# Fitting a nanobody to the helices of DnaJ homolog subfamily C member 17

How can a binder cover a helical surface where hydrophobic side chains lie among charged ones? Burying the first kind is generally favorable, but taking water away from the second costs energy unless new polar partners replace it. This was the problem posed by a site on DnaJ homolog subfamily C member 17.

Target sequence: MAVTKELLQMDLYALLGIEEKAADKEVKKAYRQKALSCHPDKNPDNPRAAELFHQLSQALEVLTDAAARAAYDKVRKAKKQAAERTQKLDERRKKVKLDLEARERQAQAQGSEEEEDSRSTRTLEQEVAEP

Starting nanobody: DVQLVESGGGLVQPGGSLRLSCAASGRTSDIYATGWFRQAPGKAREFVVAIDFVDLTFDAVSLEGRFTISRDNAKNTVYLQINSLRPEDTAVYYCASMLRTFGLIPKREEDYNYWGQGTLVTVSS

A model of the two together, with the target as the first chain:
């Protein structure tokens, strides 16, 4: 079974309400319990229930197929690591911005040394590029 | 390949009950769903009921509890219990198996890969 791009963007464990270590038996049990609430026989002409049932069925097939589950878990781990790296970069950029703002405040607090440059510097610093 | 053999059909009076069996052999570990279809004389084959590999069941039309599907994994056999039989239930009943669903609802006959040869149920008035 191929894992689609759409499925890779979903948290299949959260969808089923189970842990990443869940065994096949736990996956099947969670699926059955949640699928009953949106079952197409009990929810005719309900597009939201139909979409959820389809997503649950896909989660079941991915997580009970060893190769598909391994592929899904690999991408999930890579996404978590990438998110952690981005957060660290944002923290560093935020610190640089705060340091520059503090220096501007110091220049203003030292009085009116006729500093058109400090206003120009502040304007430039507001345009820090995104990561 | 999967082979399916139905049994249990026969002649029954209105209001009676019948249990059909569908014995599977061959590569049964790949079966994701087993369903029952029926074909009345002069009519198209229609979906009756199905059970998937986690025991979730699916019914065509309101059957009001008259059609119950169950599975015995030790015997690789699926059962169809038909209660309160009516003359309009007269048909050849087929079991079928579906390999890998990919999220499909197991109600369409074109999605089923293997078929039994059928068992006749006749309800005489």
């Amino acid at each position: 079974m191929a894992v689609t791009k759409e499925l890779l963007q979903m948290d299949l464990y959260a969808l089923l309400g189970i842990e990443e270590k869940a065994a096949d038996k736990e996956v099947k049990k969670a699926y059955r319990q949640k699928a009953l609430s949106c079952h197409p026989d009990k929810n005719p002409d309900n597009p939201r229930a139909a979409e959820l049932f389809h997503q649950l069925s896909q989660a079941l097939e991915v997580l009970t197929d060893a190769a598909a589950r391994a592929a899904y878990d690999k991408v999930r781990k890579a996404k978590k690591q990438a998110a952690e790296r981005t957060q660290k970069l944002d923290e560093r950029r935020k610190k640089v911005k705060l340091d520059l703002e503090a220096r501007e405040r110091q220049a203003q607090a030292q009085g009116s040394e006729e500093e058109e440059d400090s206003r120009s510097t502040r304007t430039l610093e507001q345009e820090v590029a995104e990561p | 390949d999967v082979q399916l053999v139905e049994s249990g059909g026969g002649l029954v009076q209105p209001g009676g009950s019948l249990r059909l069996s569908c014995a599977a052999s061959g590569r049964t570990s790949d079966i994701y769903a087993t369903g029952w279809f029926r074909q009345a004389p002069g009519k198209a084959r229609e979906f009756v009921v199905a059970i998937d590999f986690v025991d979730l069941t699916f019914d065509a039309v309101s059957l009001e509890g008259r059609f119950t599907i169950s599975r015995d994994n030790a015997k690789n056999t699926v059962y169809l219990q038909i209660n309160s039989l009516r003359p309009e239930d007269t048909a050849v009943y087929y079991c079928a198996s579906m390999l890998r669903t990919f999220g499909l609802i197991p109600k369409r006959e074109e999605d089923y890969n293997y078929w039994g040869q059928g068992t006749l149920v006749t309800v005489s008035s």

All structures and effects described here came from computational prediction, not measurement. Residues were numbered sequentially along each chain, without an antibody numbering scheme. Each mutant was built from and compared with the incumbent, the best design up to that point.

## The hydrophobic patch and the target's E61

The first mutant was V54L/I105M. In the binder's CDR2 loop, V54 lay against target K28 and Y31 and made a backbone hydrogen bond with target R32, while I105 in CDR3 covered target P40 and F53. In the prediction, V54L/I105M appeared to compromise binding severely, and the mutant could not be placed reliably. Both substitutions replaced a beta-branched side chain with a longer one, which may have fitted poorly.

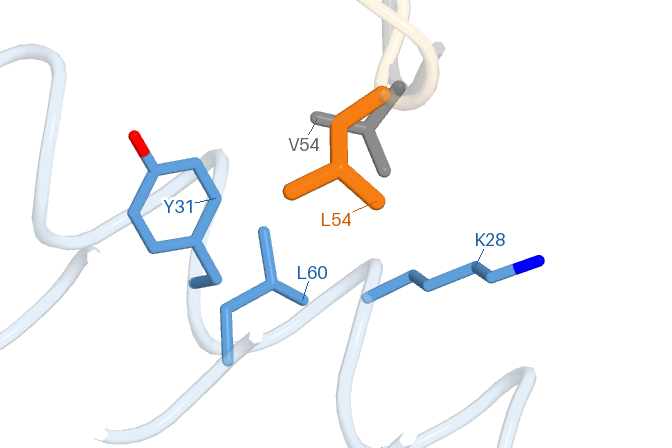
V54L is shown near target K28, Y31 and L60, with the old side chain gray, the new one orange and target residues blue. These views use one predicted model apiece and draw its polar contacts as dashes; a bond that most other predictions lack is treated as absent in the text.

D55T/F102D altered D55 in CDR2, which only grazed target R32, and F102 in CDR3, which rested on target M1 and bonded through its backbone to target E61. With the pair introduced, predicted affinity fell sharply. No dependable binding geometry emerged. A carboxylate beside target E61 was a plausible cause, although D55T could have contributed.

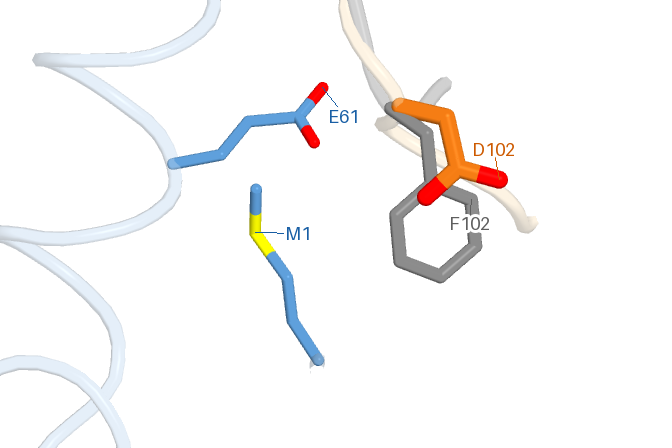
F102D is shown with target M1 and E61.

T101G removed a CDR3 side chain at a position that hydrogen-bonded to target E61. Predicted affinity after T101G was improved, and this mutant became the incumbent. Glycine engaged the same glutamate through its backbone. Its conformational freedom probably helped the loop turn its amide groups toward the carboxylate.

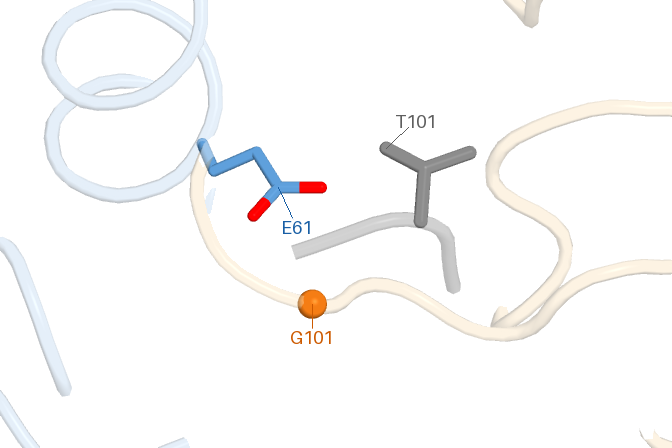
T101G is shown with target E61.

F102Y/I105V came next. Binder F102 now touched target M1, L7 and V62 as well as bonding to E61, and binder I105 sat on target P40 and F53. The double substitution boosted computed affinity and was carried forward. Y102 kept the backbone bond and, of the packing partners, only target M1, while V105 kept both of its partners. Binder D59 also came close to the like charge of target D41, so the contacts did not explain the gain.

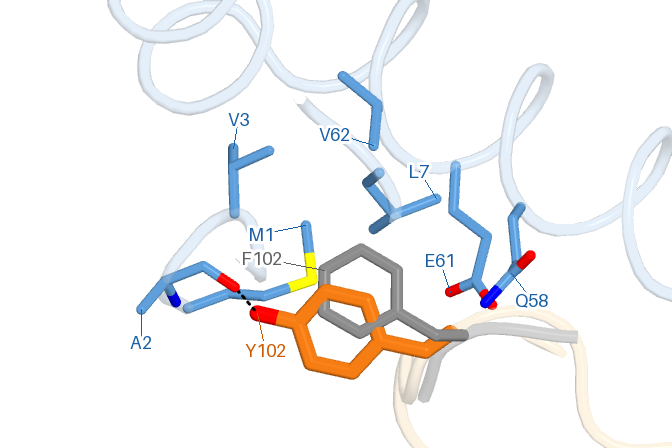
F102Y is shown with target residues including M1, L7, E61 and V62.

F53W/L56F enlarged two CDR2 residues. The binder's F53 leaned on target K28 and L60, and its L56 nestled among target Y31, H39 and F53. As modelled, the pair appeared to weaken binding greatly, leaving no trustworthy complex. One or both sites may have lacked room for the added bulk.

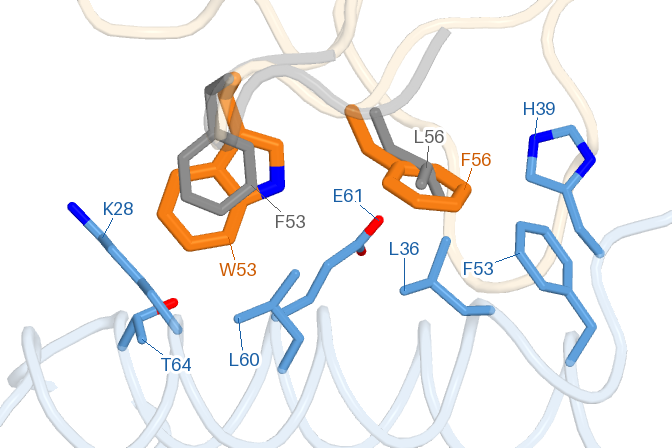
F53W and L56F are shown with target residues including K28, L36, H39, F53 and L60.

Y32K/Y102D replaced two tyrosines. Y32 in CDR1 lay against target E61, and Y102 touched target M1 while its backbone bonded to E61. With these substitutions introduced, predicted affinity fell. Binder K32 found no lasting partner, and G101 lost its bond to target E61. D102 kept its own bond but put a negative charge near that glutamate, suggesting repulsion on top of the lost packing.

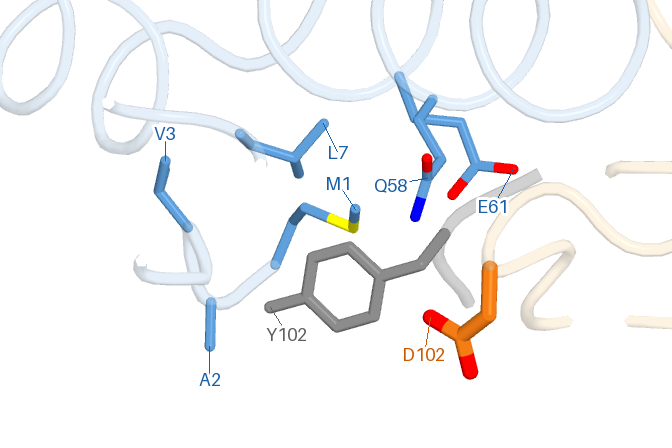
Y102D is shown with target residues including M1, Q58 and E61.

## The CDR3 turn and the CDR2 segment

R100L/G103A changed both ends of the CDR3 turn. Binder R100 hydrogen-bonded to the backbone and side chain of target T64, and the G103 backbone bonded to target H54 and E61. Computed affinity after R100L/G103A was greatly reduced, with no reliable placement. Lost polar bonds or a new methyl group in a tight turn could have been responsible.

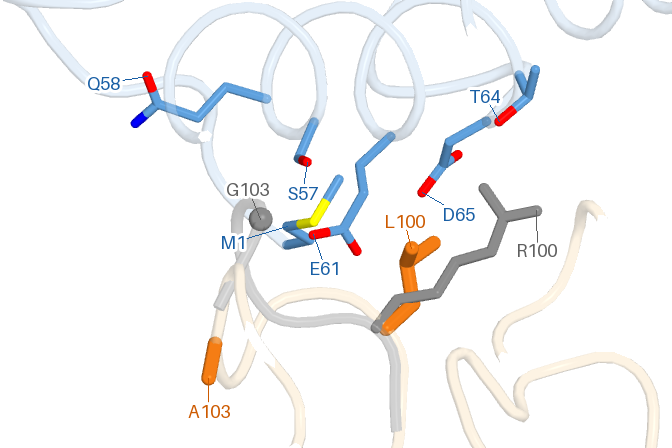
R100L and G103A are shown with target residues including S57, E61 and T64.

F58V/D59K involved binder F58, whose ring met target H39, P40 and F53, and binder D59, which made a backbone bond to target D41 despite their like charges. The pair severely compromised predicted affinity, and the model settled on no clear pose. Reversing the charge looked favorable on paper, so loss of the ring was the likelier cause, though it was not tested alone.

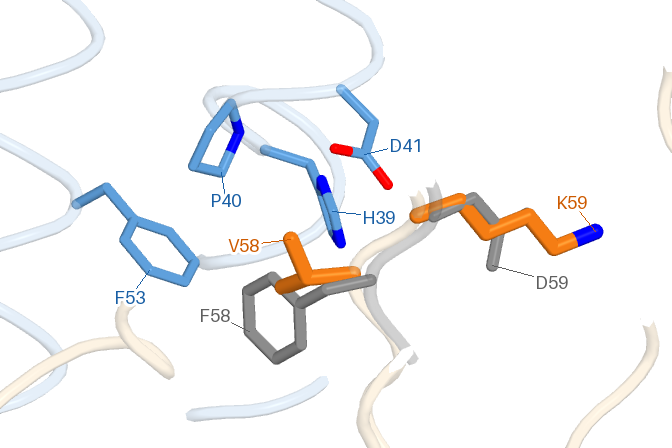
F58V and D59K are shown with target H39, P40, D41 and F53.

In G101P/E110S, the glycine had bonded through its backbone to target E61, whereas binder E110 had no consistent target contact. According to the calculation, the pair appeared to damage binding badly. No credible complex resulted. Proline lacks an amide hydrogen and restricts the backbone, so it probably disrupted the turn's hold on the glutamate.

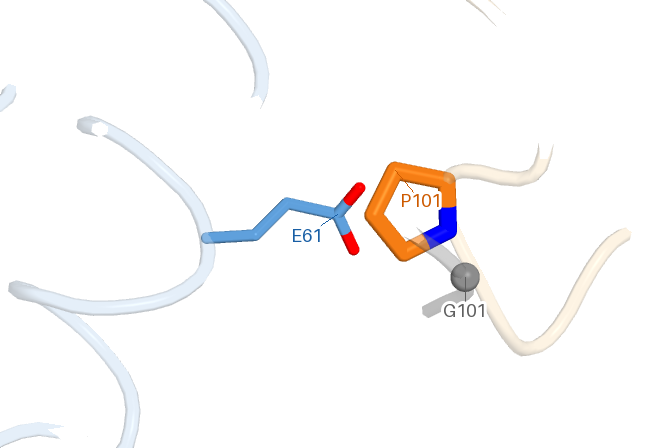
G101P is shown with target E61.

F53M/Y102G removed two rings. Binder F53 had contacted target K28 and L60, and binder Y102 had touched target M1 and bonded to E61. With F53M/Y102G introduced, modelled affinity rose, giving a new incumbent. M53 retained target L60, and G102 retained the backbone bond. Binder V54 and D55 gained backbone bonds to target R32, and binder L56 reached target L36. Shedding bulk may have let CDR2 settle closer, although neither substitution could be credited separately.

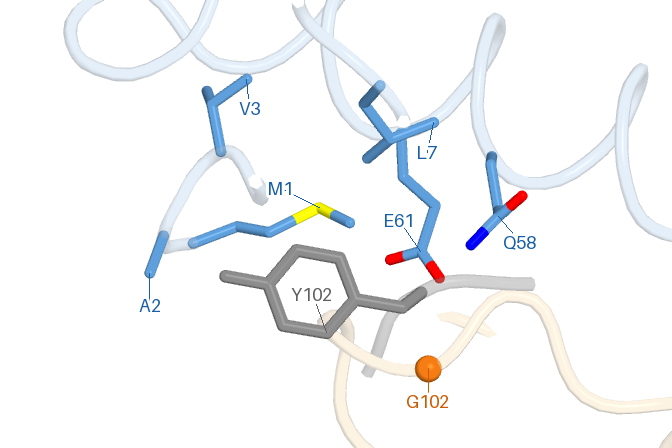
Y102G is shown with target residues including M1, L7 and E61.

F58H/G101A altered the ring lying on target H39, P40 and F53 and the glycine bonded to target E61. Predicted affinity after this pair was much reduced, and the binder's position became uncertain. Histidine may have been too polar for the patch, or alanine may have disfavored the turn's shape.

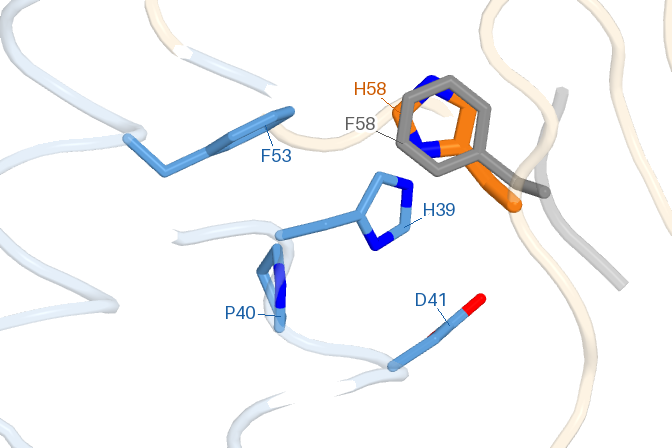
F58H is shown with target H39, P40, D41 and F53.

D55E/F58E lengthened binder D55, now backbone-bonded to target R32, and replaced the same ring over target H39, P40 and F53. These substitutions heavily compromised computed affinity and yielded no convincing pose. Glutamate at 58 would have put a charge on a largely nonpolar patch beside target D41, a likely penalty.

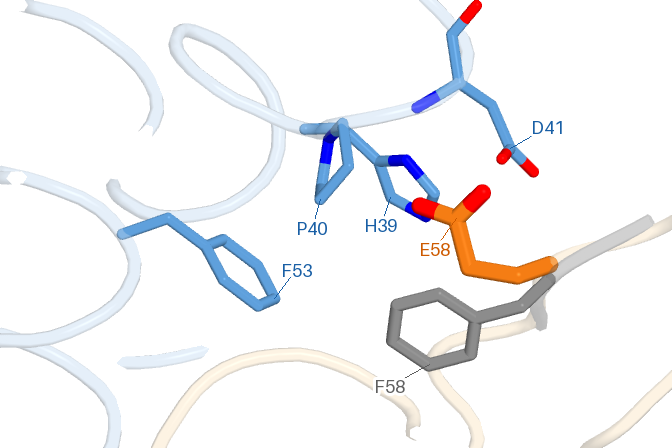
F58E is shown with target H39, P40, D41 and F53.

G101D changed only the glycine at 101, whose backbone bonded to target E61. In the prediction, it appeared to impair binding drastically, with no reliable arrangement of the chains. Threonine had been accommodated here at the start, so size alone was an unlikely explanation. Repulsion from the target's glutamate fitted better.

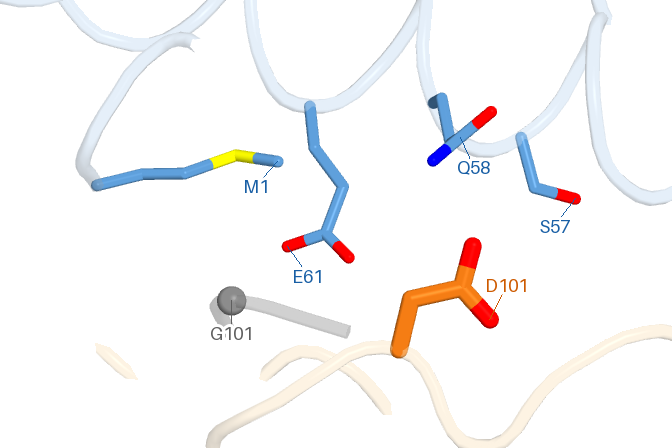
G101D is shown with target M1, S57, Q58 and E61.

T57Y/F58L changed neighbors in CDR2. T57 made a backbone bond to target H39, and F58 covered target H39, P40 and F53. With both substitutions introduced, predicted affinity fell steeply, and no pose could be trusted. Hydrophobicity without a flat ring may have been insufficient at 58, though the bulky tyrosine was also a suspect.

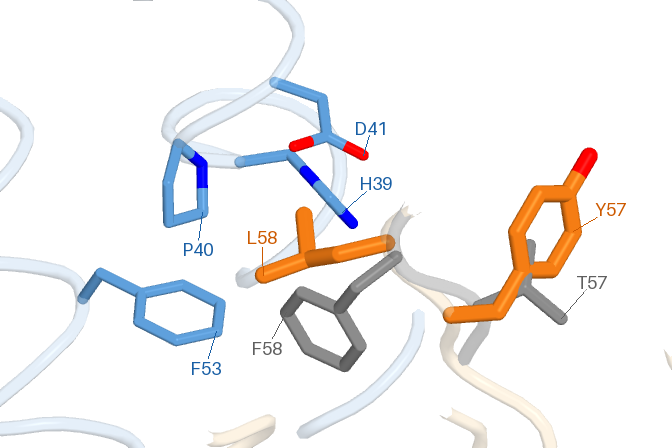
T57Y and F58L are shown with target H39, P40, D41 and F53.

## Side chains around the target's E61

G103R added a long cationic side chain where the binder's backbone bonded to target H54 and E61. Modelled affinity after G103R was reduced. Arginine kept both bonds and added packing against target M1 and Q58, but binder G102 lost its bond to target E61. The added contacts apparently did not repay a disturbance of the turn.

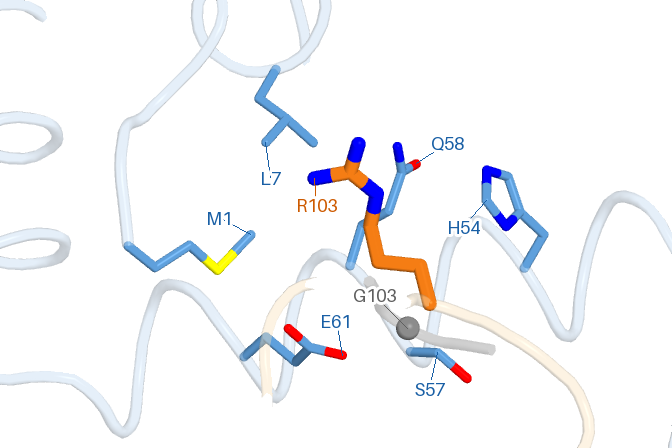
G103R is shown with target residues including M1, H54, Q58 and E61.

Y32R/G102R placed arginines at binder Y32, which lay against target E61, and G102, whose backbone bonded to it. The pair boosted predicted affinity and became the incumbent. The binder's R32 kept the packing, formed a salt bridge with target E61 and hydrogen-bonded to target Y31 and S57. Binder R100 also gained packing on the glutamate, while R102 simply kept the backbone bond. The contacts pointed to position 32, where a guanidinium group could serve several partners as lysine had not, but no mutant isolated it.

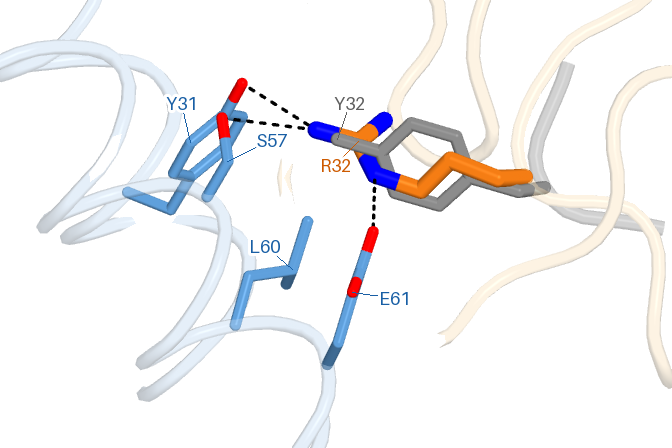
Y32R is shown with target Y31, S57, L60 and E61.

R100T/R102K exchanged two CDR3 arginines. R100 touched target E61 and hydrogen-bonded to its backbone and to target T64, while R102 made a backbone bond to the glutamate. As computed, the pair appeared to be neutral, and the incumbent stayed. T100 kept only the packing, and K102 kept the backbone bond, suggesting that the hydrogen bonds of R100 were dispensable.

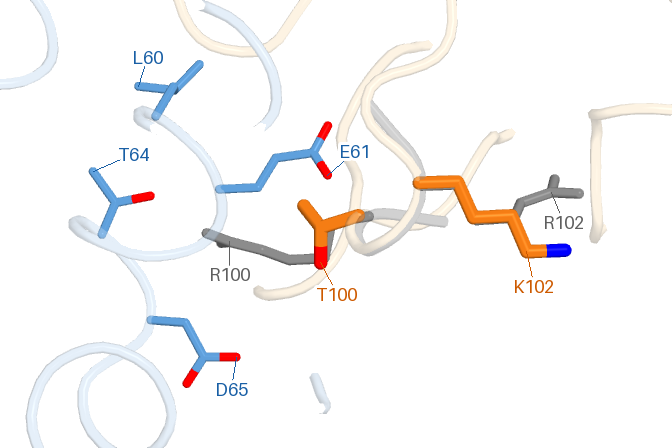
R100T and R102K are shown with target L60, E61, T64 and D65.

## CDR2 along the target's Y31 helix

V54T/T57E made CDR2 more polar. Binder V54 contacted target K28, Y31 and L60 and made a backbone bond to target R32, while binder T57 made one to target H39. With the pair introduced, predicted affinity held steady, and it was not carried forward. Both backbone bonds survived, and T54 added target R32 to its packing partners. Binder D52 gained a hydrogen bond to target Y31, and binder D59 no longer held its charge close to target D41. Threonine probably fitted because it shares valine's branched shape.

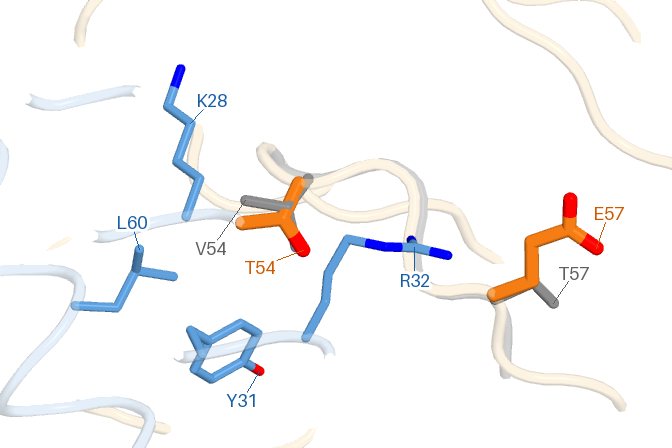
V54T/T57E is shown with target K28, Y31, R32 and L60.

## The whole interface

The best design overall was the incumbent produced by Y32R/G102R. It differed from the starting nanobody by Y32R/F53M/T101G/F102R/I105V and was predicted to bind far better, with a confidently modelled interface.

Final sequence: DVQLVESGGGLVQPGGSLRLSCAASGRTSDIRATGWFRQAPGKAREFVVAIDMVDLTFDAVSLEGRFTISRDNAKNTVYLQINSLRPEDTAVYYCASMLRGRGLVPKREEDYNYWGQGTLVTVSS

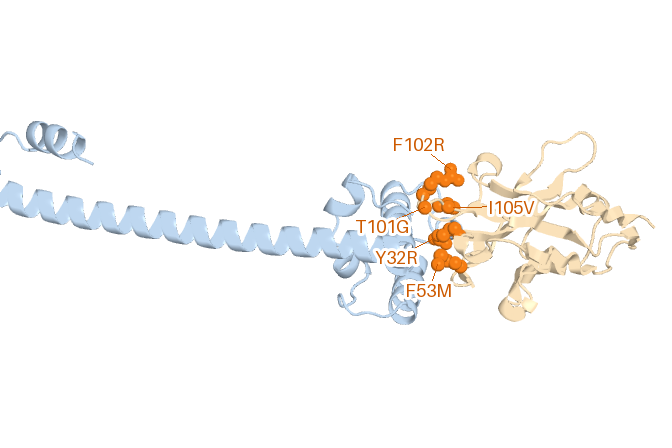
The final complex is shown with the target pale blue, the binder pale orange and side chains that differ from the start as orange spheres.

The predictions favored a binder that surrounded target E61 with backbone hydrogen bonds from positions 101 to 103 and an arginine at 32. Glycine was preferred at binder positions 101 and 103, both conclusions supported by single substitutions. Position 102 accepted aromatic residues, basic residues or glycine, and 100 tolerated threonine. Aspartate at 101 or 102 was something to avoid, as probably was proline at 101.

On the hydrophobic patch, the predictions favored moderate bulk in the binder: methionine at 53, a small branched residue at 54, leucine at 56 and valine at 105, with phenylalanine kept at 58. Backbone bonds from binder positions 54, 57 and 59 and a salt bridge from binder K107 to target D41 bordered this packing. Every mutant that replaced F58, or put a longer or bulkier side chain at 53, 54, 56 or 105, was predicted to bind far worse. Those substitutions always came in pairs, so they argued for caution at each position without establishing which was at fault.